User: The target is a pentapeptide repeat-containing protein from Acidiphilium.

Target sequence: MTLADVMAAMNDRRAISGEILRSIDWGDAVCEDAHFIDCQFPDTDFGAADFTGARFERCQFARCGFARTVLRDAGFEECRFTVPGDPPVGSRFAFADLRNARFRRCDWHRCGQ

Starting binder: PRKLTREEIIDAMSRLPKSEMVDFILDNSNRLTEEQKEVLNRFLSEVEEDSSEEEKRALLRRKFAEA

Computed backbone of the complex, before any changes:
């Protein structure tokens, strides 16, 4: 699945479901109100992409970077934020915009435990 | 490693901006109980970016008391 496929789904108000989203260059993409269900984001740099109002349900984030990513009003429901191996390298939210972001029943997990 | 106490969590979290709070949880996940993680999920959903250290402490203490 490519960034163009993601953008098309959003334009159609469709959720992106059951995908492993590798090798997408998010750059500064505008993904407002995007809806991801049962997706995996391995080794993903979200860059300065705009996920305002986006919903992530039962998604898994491994070694993700959210530096300067816009996550205003984003919802993370039943998501897992994992750090693989030993030593762990985790998802990074430093400098992300998390105003009104919600985290419900999320699992903050170190892989191998 | 030894689990963090409620007070250790409150002291660390109250001094951090929200984005670094998330990183703190990720970095210390093996030192947090499942109950503590749930409290922190609720706290993160309610804490305002511009909250003072004292406001963060008060909110976090309240979330622990509700657990």
């Amino acid at each position: 699945m490519t960034l163009a496929d993601v953008m098309a789904a959003m334009n159609d108000r469709r959720a992106i479901s059951g995908e492993i989203l590798r090798s997408i260059d998010w750059g500064d993409a505008v993904c407002e109100d995007a809806h991801f269900i049962d997706c995996q984001f391995p080794d993903t740099d979200f860059g300065a992409a705009d996920f305002t109002g986006a919903r992530f349900e039962r998604c898994q984030f491994a070694r993700c970077g959210f530096a300067r990513t816009v996550l205003r009003d984003a919802g993370f429901e039943e998501c897992r934020f994992t750090v693989p191996g030993d030593p762990p390298v985790g998802s990074r939210f430093a400098f992300a915009d998390l105003r009104n972001a919600r985290f419900r029943r999320c699992d903050w997990h170190r892989c191998g435990q | 490693p030894r689990k963090l106490t409620r007070e250790e969590i409150i002291d660390a979290m109250s001094r951090l901006p929200k984005s670094e709070m998330v990183d703190f949880i990720l970095d210390n996940s093996n030192r947090l109980t499942e109950e503590q993680k749930e409290v922190l999920n609720r706290f993160l959903s309610e804490v305002e970016e511009d909250s003072s250290e004292e406001e963060k402490r008060a909110l976090l203490r309240r979330k622990f008391a509700e657990a």

Reply: All structures and binding outcomes here are predictions, with no experimental measurements behind them.

User: Does changing the binder's I to A at position 25, L to F at 26 and N to R at 41 disrupt association?

Reply: Yes, predicted association is severely disrupted. In the starting design, our template, I25 rests on the target's W108, L26 nestles among its F81, S91, F93 and W108, and N41 hydrogen-bonds to its W108 and C106 backbone. The variant cannot be placed reliably, but alanine may leave a gap while the larger residues crowd their sites.

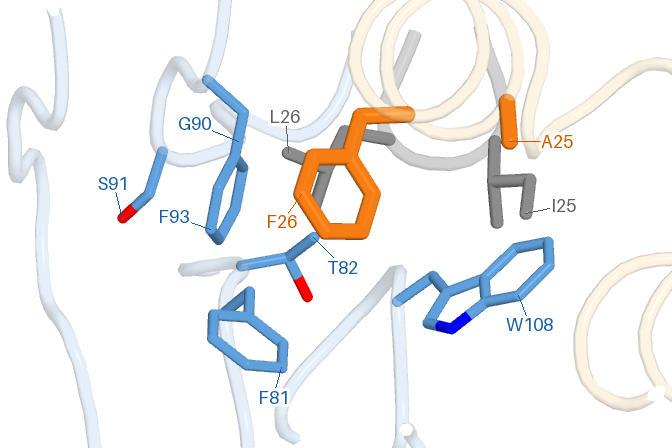
L26F and I25A near the target's F81, F93 and W108, with old side chains gray, new ones orange and target residues blue. Throughout, dashed lines are the polar contacts of just the one model drawn; the discussion ignores those that don't recur across predictions.

User: Would K to I at position 18 and D to M at 23 leave it binding any differently?

Reply: Yes, far more weakly in the prediction, with no dependable structure. The template's K18 hydrogen-bonds to the target's backbone at L98 and A101, while D23 bonds to it at F93 and A94 and forms a salt bridge with R92. Hydrophobic side chains cannot supply that chemistry.

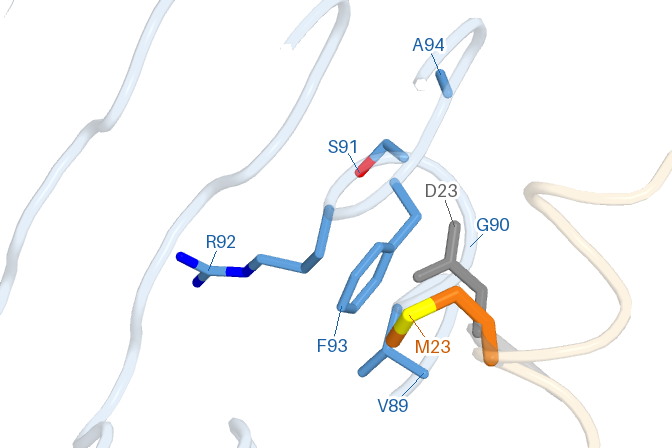
D23M beside the target's R92, F93 and A94.

User: Would you expect D to E at position 27, L to A at 44 and S to D at 45 to loosen its hold?

Reply: Yes, the predicted hold loosens greatly, leaving the binder's placement uncertain. In the template, D27 pairs with the target's R92, L44 sits against its F103 and W108, and S45 hydrogen-bonds to its F103 backbone. Alanine gives up hydrophobic bulk and aspartate lacks serine's hydroxyl donor, but no edit can be singled out.

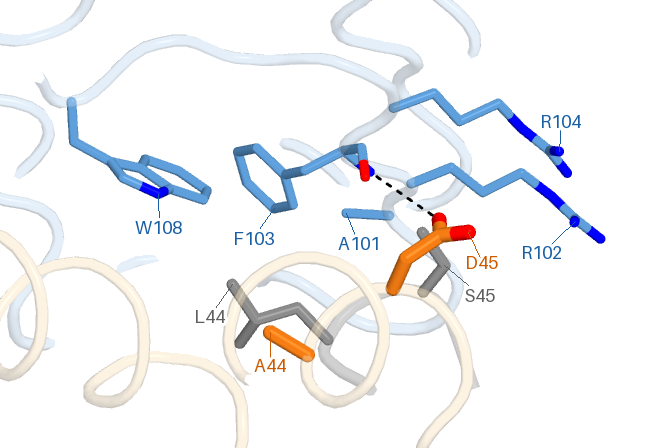
S45D and L44A near the target's R102, F103 and W108.

User: Statement: S to P at position 19 with N to D at 41 would impair recognition. True?

Reply: True, predicted recognition is badly impaired, and no trustworthy complex emerges. The template's S19 touches the target's F93 and A94 and hydrogen-bonds to its F95 backbone. Proline may distort the binder's second helix, while aspartate lacks the donor that N41 probably offers the target's C106 backbone.

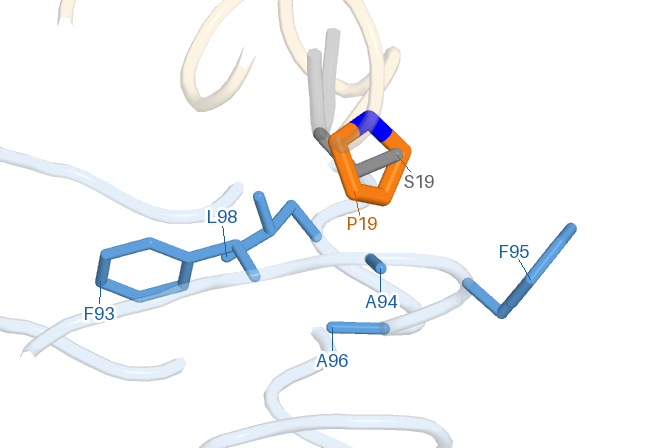
S19P next to the target's F93, A94 and F95.

User: Does D to Y at position 27, with N to D at 30 and E to V at 49, disrupt association?

Reply: No, predicted association is greatly promoted, and this becomes the template. Y27 trades a salt bridge with the target's R92 for a hydrogen bond, and lies against its V83, P88 and R92. V49 makes fuller contact with the target's R99, while D30 only grazes its R110. The binder's D23 also gives up its R92 salt bridge, settling against the target's S91. Broader packing plausibly outweighs the lost charge pairs.

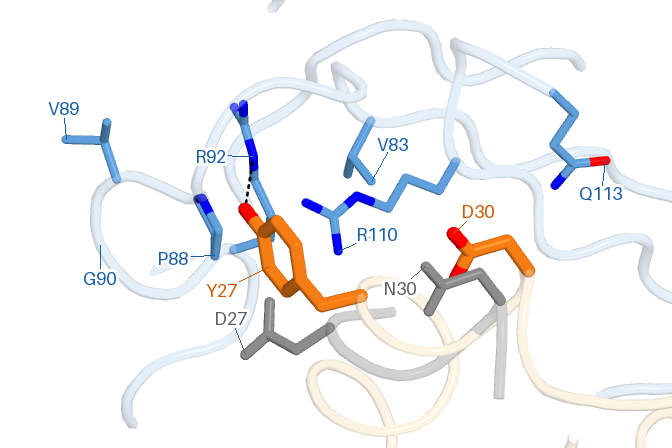
D27Y and N30D with the target's V83, P88, R92 and R110.

User: Would K to P at position 37, L to I at 44 and V to A at 49 change binding?

Reply: Yes, it is predicted to bind far more weakly. The binder shifts, and these positions lose their hold on the target: K37's hydrogen bond to the W108 backbone, L44's packing against F103 and W108, and V49's contact with R99. Proline inside the binder's third helix is a plausible cause.

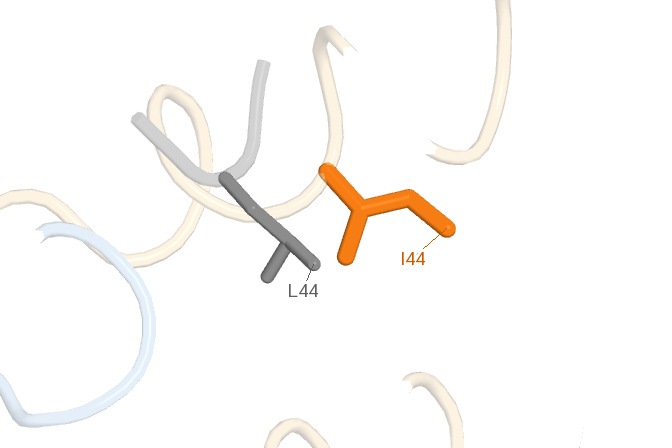
L44I, with the old binder laid onto the new pose and no target residue near enough to draw.

User: Would you expect K to E at position 18 and N to I at 41 to loosen the hold?

Reply: Yes, the modelled hold loosens sharply, with no reliable docking. Glutamate cannot donate a hydrogen bond to the target's L98 backbone as K18 can, and isoleucine cannot reproduce N41's bonds to the target's C106 and W108.

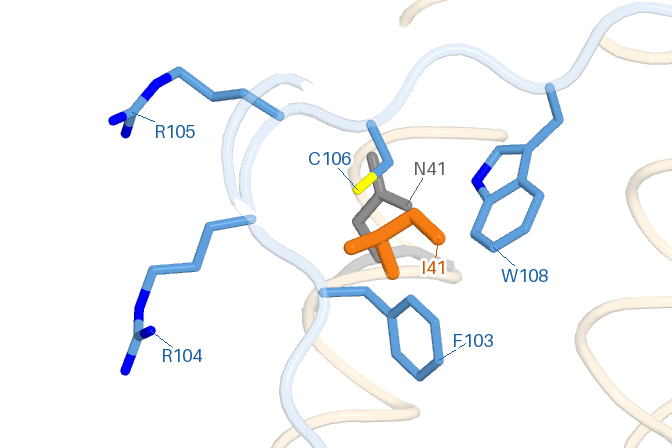
N41I by the target's C106 and W108, with the variant laid onto the earlier design's pose.

User: Statement: S to G at position 19 with V to Y at 49 would impair recognition. True?

Reply: True, predicted recognition is impaired. Y49 meets the target's R99 as valine does, and the binder's D30 gains a salt bridge with the target's R110. However, G19 only brushes the target's F93, against which serine sits snugly. That loss, or glycine's flexibility in a helix, may be responsible.

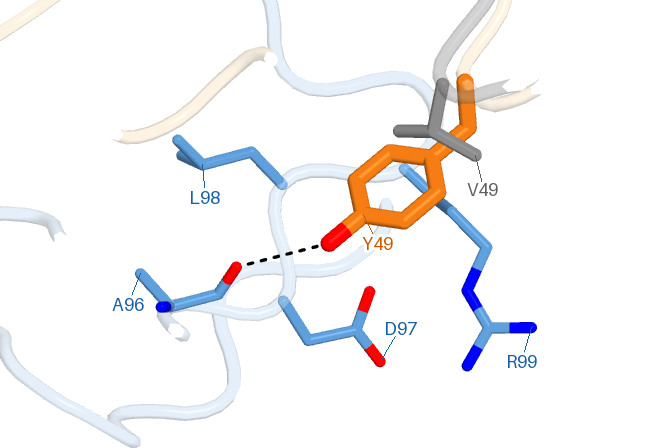
V49Y alongside the target's L98 and R99.

User: Does I to N at position 25, with N to A at 41 and L to F at 44, disrupt association?

Reply: Yes, computed association is heavily disrupted, and no arrangement is convincing. The template's I25, N41 and L44 all meet the target's W108. The edits put a polar group by that ring, remove hydrogen bonds and add bulk, any of which could spoil the fit.

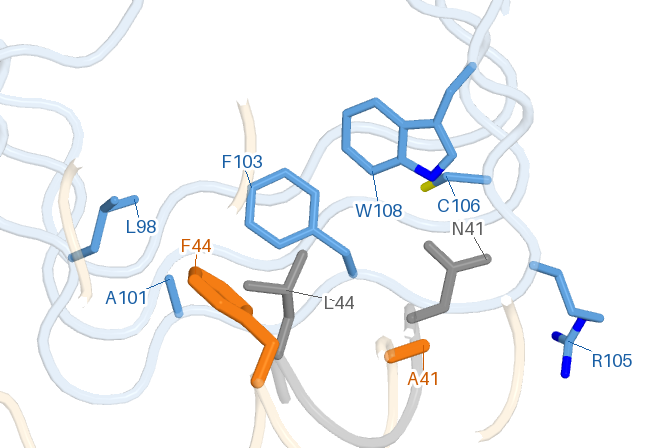
L44F and N41A around the target's F103, C106 and W108.

User: Would D to E at position 23 and S to T at 45 make any difference to binding?

Reply: Yes, predicted binding is weaker. T45 preserves serine's contacts with the target's R102 and F103. E23 keeps the hydrogen bonds to the target's S91 and R92 but misses its F93 backbone, and the binder's L26 slips off R92. Aspartate's shorter reach may suit this loop better.

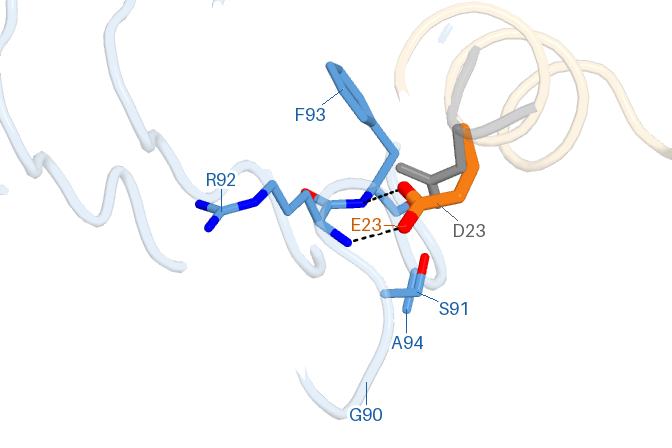
D23E against the target's S91, R92 and F93.

User: Would you expect Y to D at position 27 and V to E at 49 to loosen the hold?

Reply: Yes, the predicted hold loosens a great deal. D27 regains the salt bridge with the target's R92 but lacks tyrosine's packing, and the binder's D23 leaves the target's S91. E49 still touches the target's R99. Because the binder retains D30, that edit alone seems unable to explain the earlier gain.

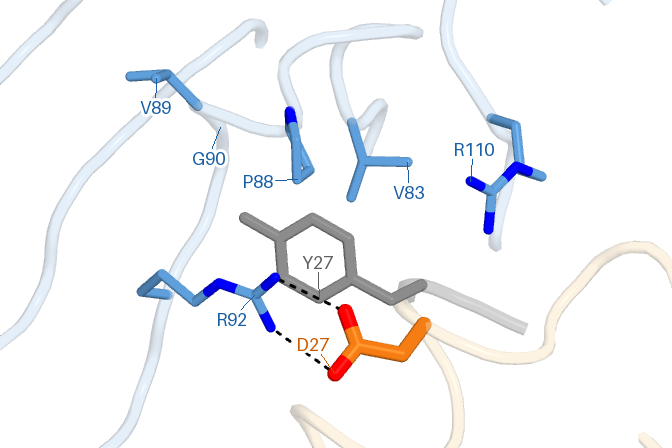
Y27D near the target's V83, P88 and R92.

User: Statement: M to L at position 13 with V to A at 22 would impair recognition. True?

Reply: Not true; predicted recognition improves, and the template takes both edits. Position 13 makes no lasting target contact either way. A22 keeps valine's contact with the target's F93 but not its W108, and the binder's L26 now reaches the target's T82. Alanine may stabilize the helix or let it settle, though the contacts offer no clear explanation.

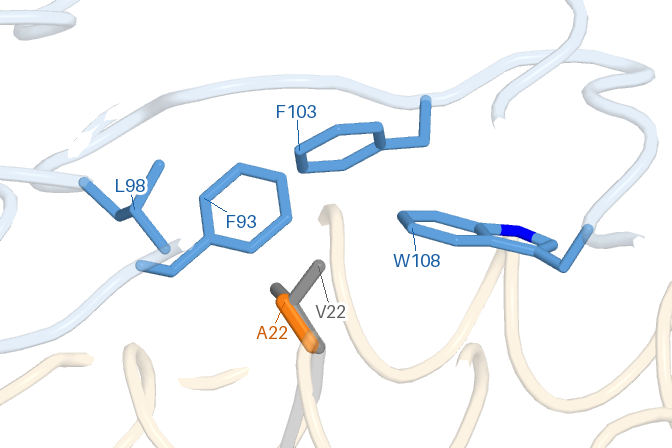
V22A facing the target's F93 and W108.

User: Does P to L at position 17, with E to Q at 38, disrupt association?

Reply: No, predicted association is promoted, and this is the new template. Neither position consistently touches the target before or after, so contacts do not account for the gain.

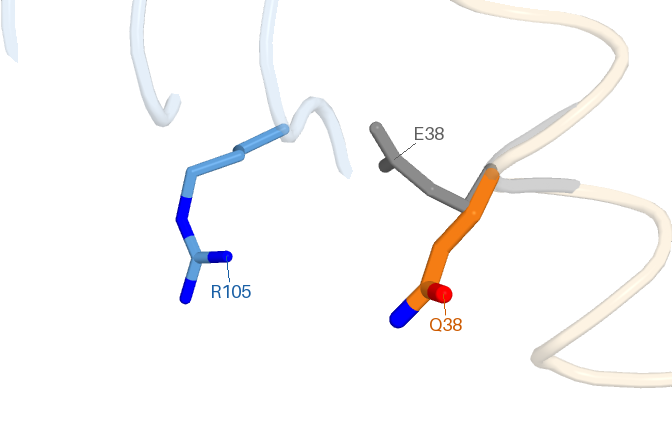
E38Q with the target's R105.

User: Would Y to H at position 27, D to L at 30 and K to Q at 37 alter binding?

Reply: Yes, it is predicted to bind much more weakly. Q37 keeps the hydrogen bond to the target's W108 backbone, and L30 adds packing against its R110. H27 touches the target's P88 and still bonds to its G90, but loses tyrosine's contacts with V83, R92 and R110. The smaller ring may span this site poorly.

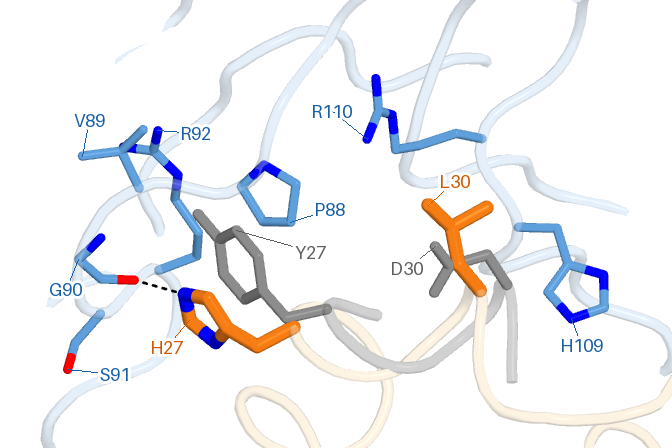
Y27H and D30L among the target's P88, G90, R92 and R110.

User: Would you expect K to R at position 18 and S to N at 29 to loosen the hold?

Reply: Yes, the computed hold loosens drastically, and the binder's position becomes uncertain. The template's S29 hydrogen-bonds to the target's backbone at W108 and R110, as K18 does at L98 and A101. Both replacements can form hydrogen bonds, so size or geometry may be the obstacle.

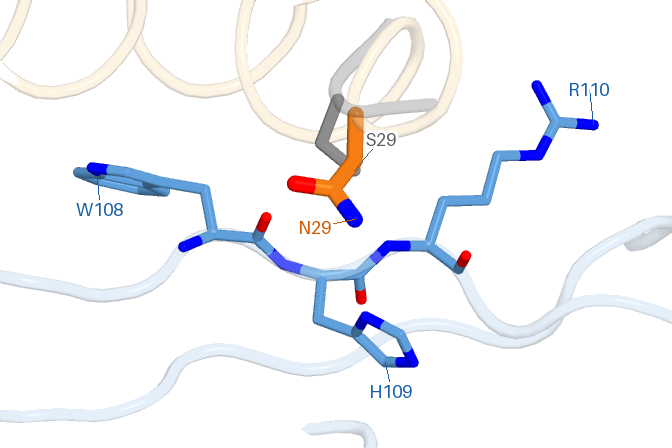
S29N by the target's W108, H109 and R110, with the variant laid onto the earlier design's pose.

User: Statement: Y to E at position 27 with S to G at 45 would impair recognition. True?

Reply: True, predicted recognition suffers greatly, with no credible complex. Glutamate could pair with the target's R92 but has no ring to cover its V83 and G90. Glycine removes the hydroxyl that probably bonds to the target's F103 backbone.

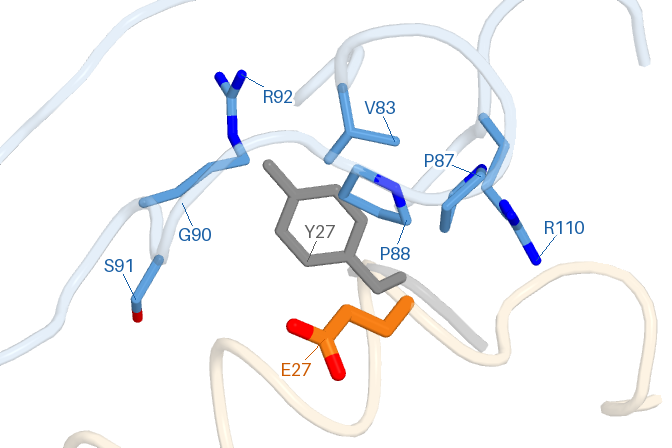
Y27E near the target's V83, G90 and R92.

User: Which design is best overall, and what does this target want?

Reply: The best carries the edits at positions 13, 17, 22, 27, 30, 38 and 49. It has a confidently modelled interface and is predicted to bind far better than the start.

Final binder: PRKLTREEIIDALSRLLKSEMADFILYNSDRLTEEQKQVLNRFLSEVEVDSSEEEKRALLRRKFAEA

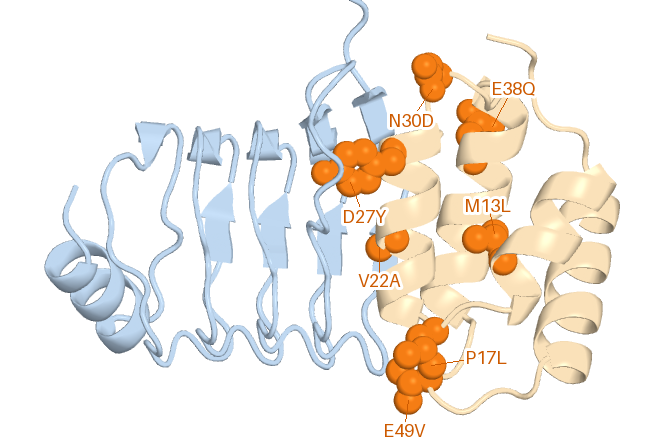
The whole final complex, with the target pale blue, the binder pale orange and side chains that differ from the start as orange spheres.

The predictions favor hydrophobic packing surrounded by hydrogen bonds to the target's backbone. The binder's I25, L26 and L44 cover the target's aromatic patch of F81, F103 and W108, while small S19 and A22 meet its F93. Tyrosine at binder position 27 both packs against and bonds to the target's R92, and valine at 49 rests on its R99. The binder's K18, D23, S29, N41 and S45 supply backbone-directed bonds that appear to depend on precise reach.

The predictions disfavor acids or histidine at 27, proline or glycine in the contacting helices, resizing I25, L26 or L44, and replacing those polar anchors, even with similar residues. Because every variant combines edits, these preferences remain inferences for any single position.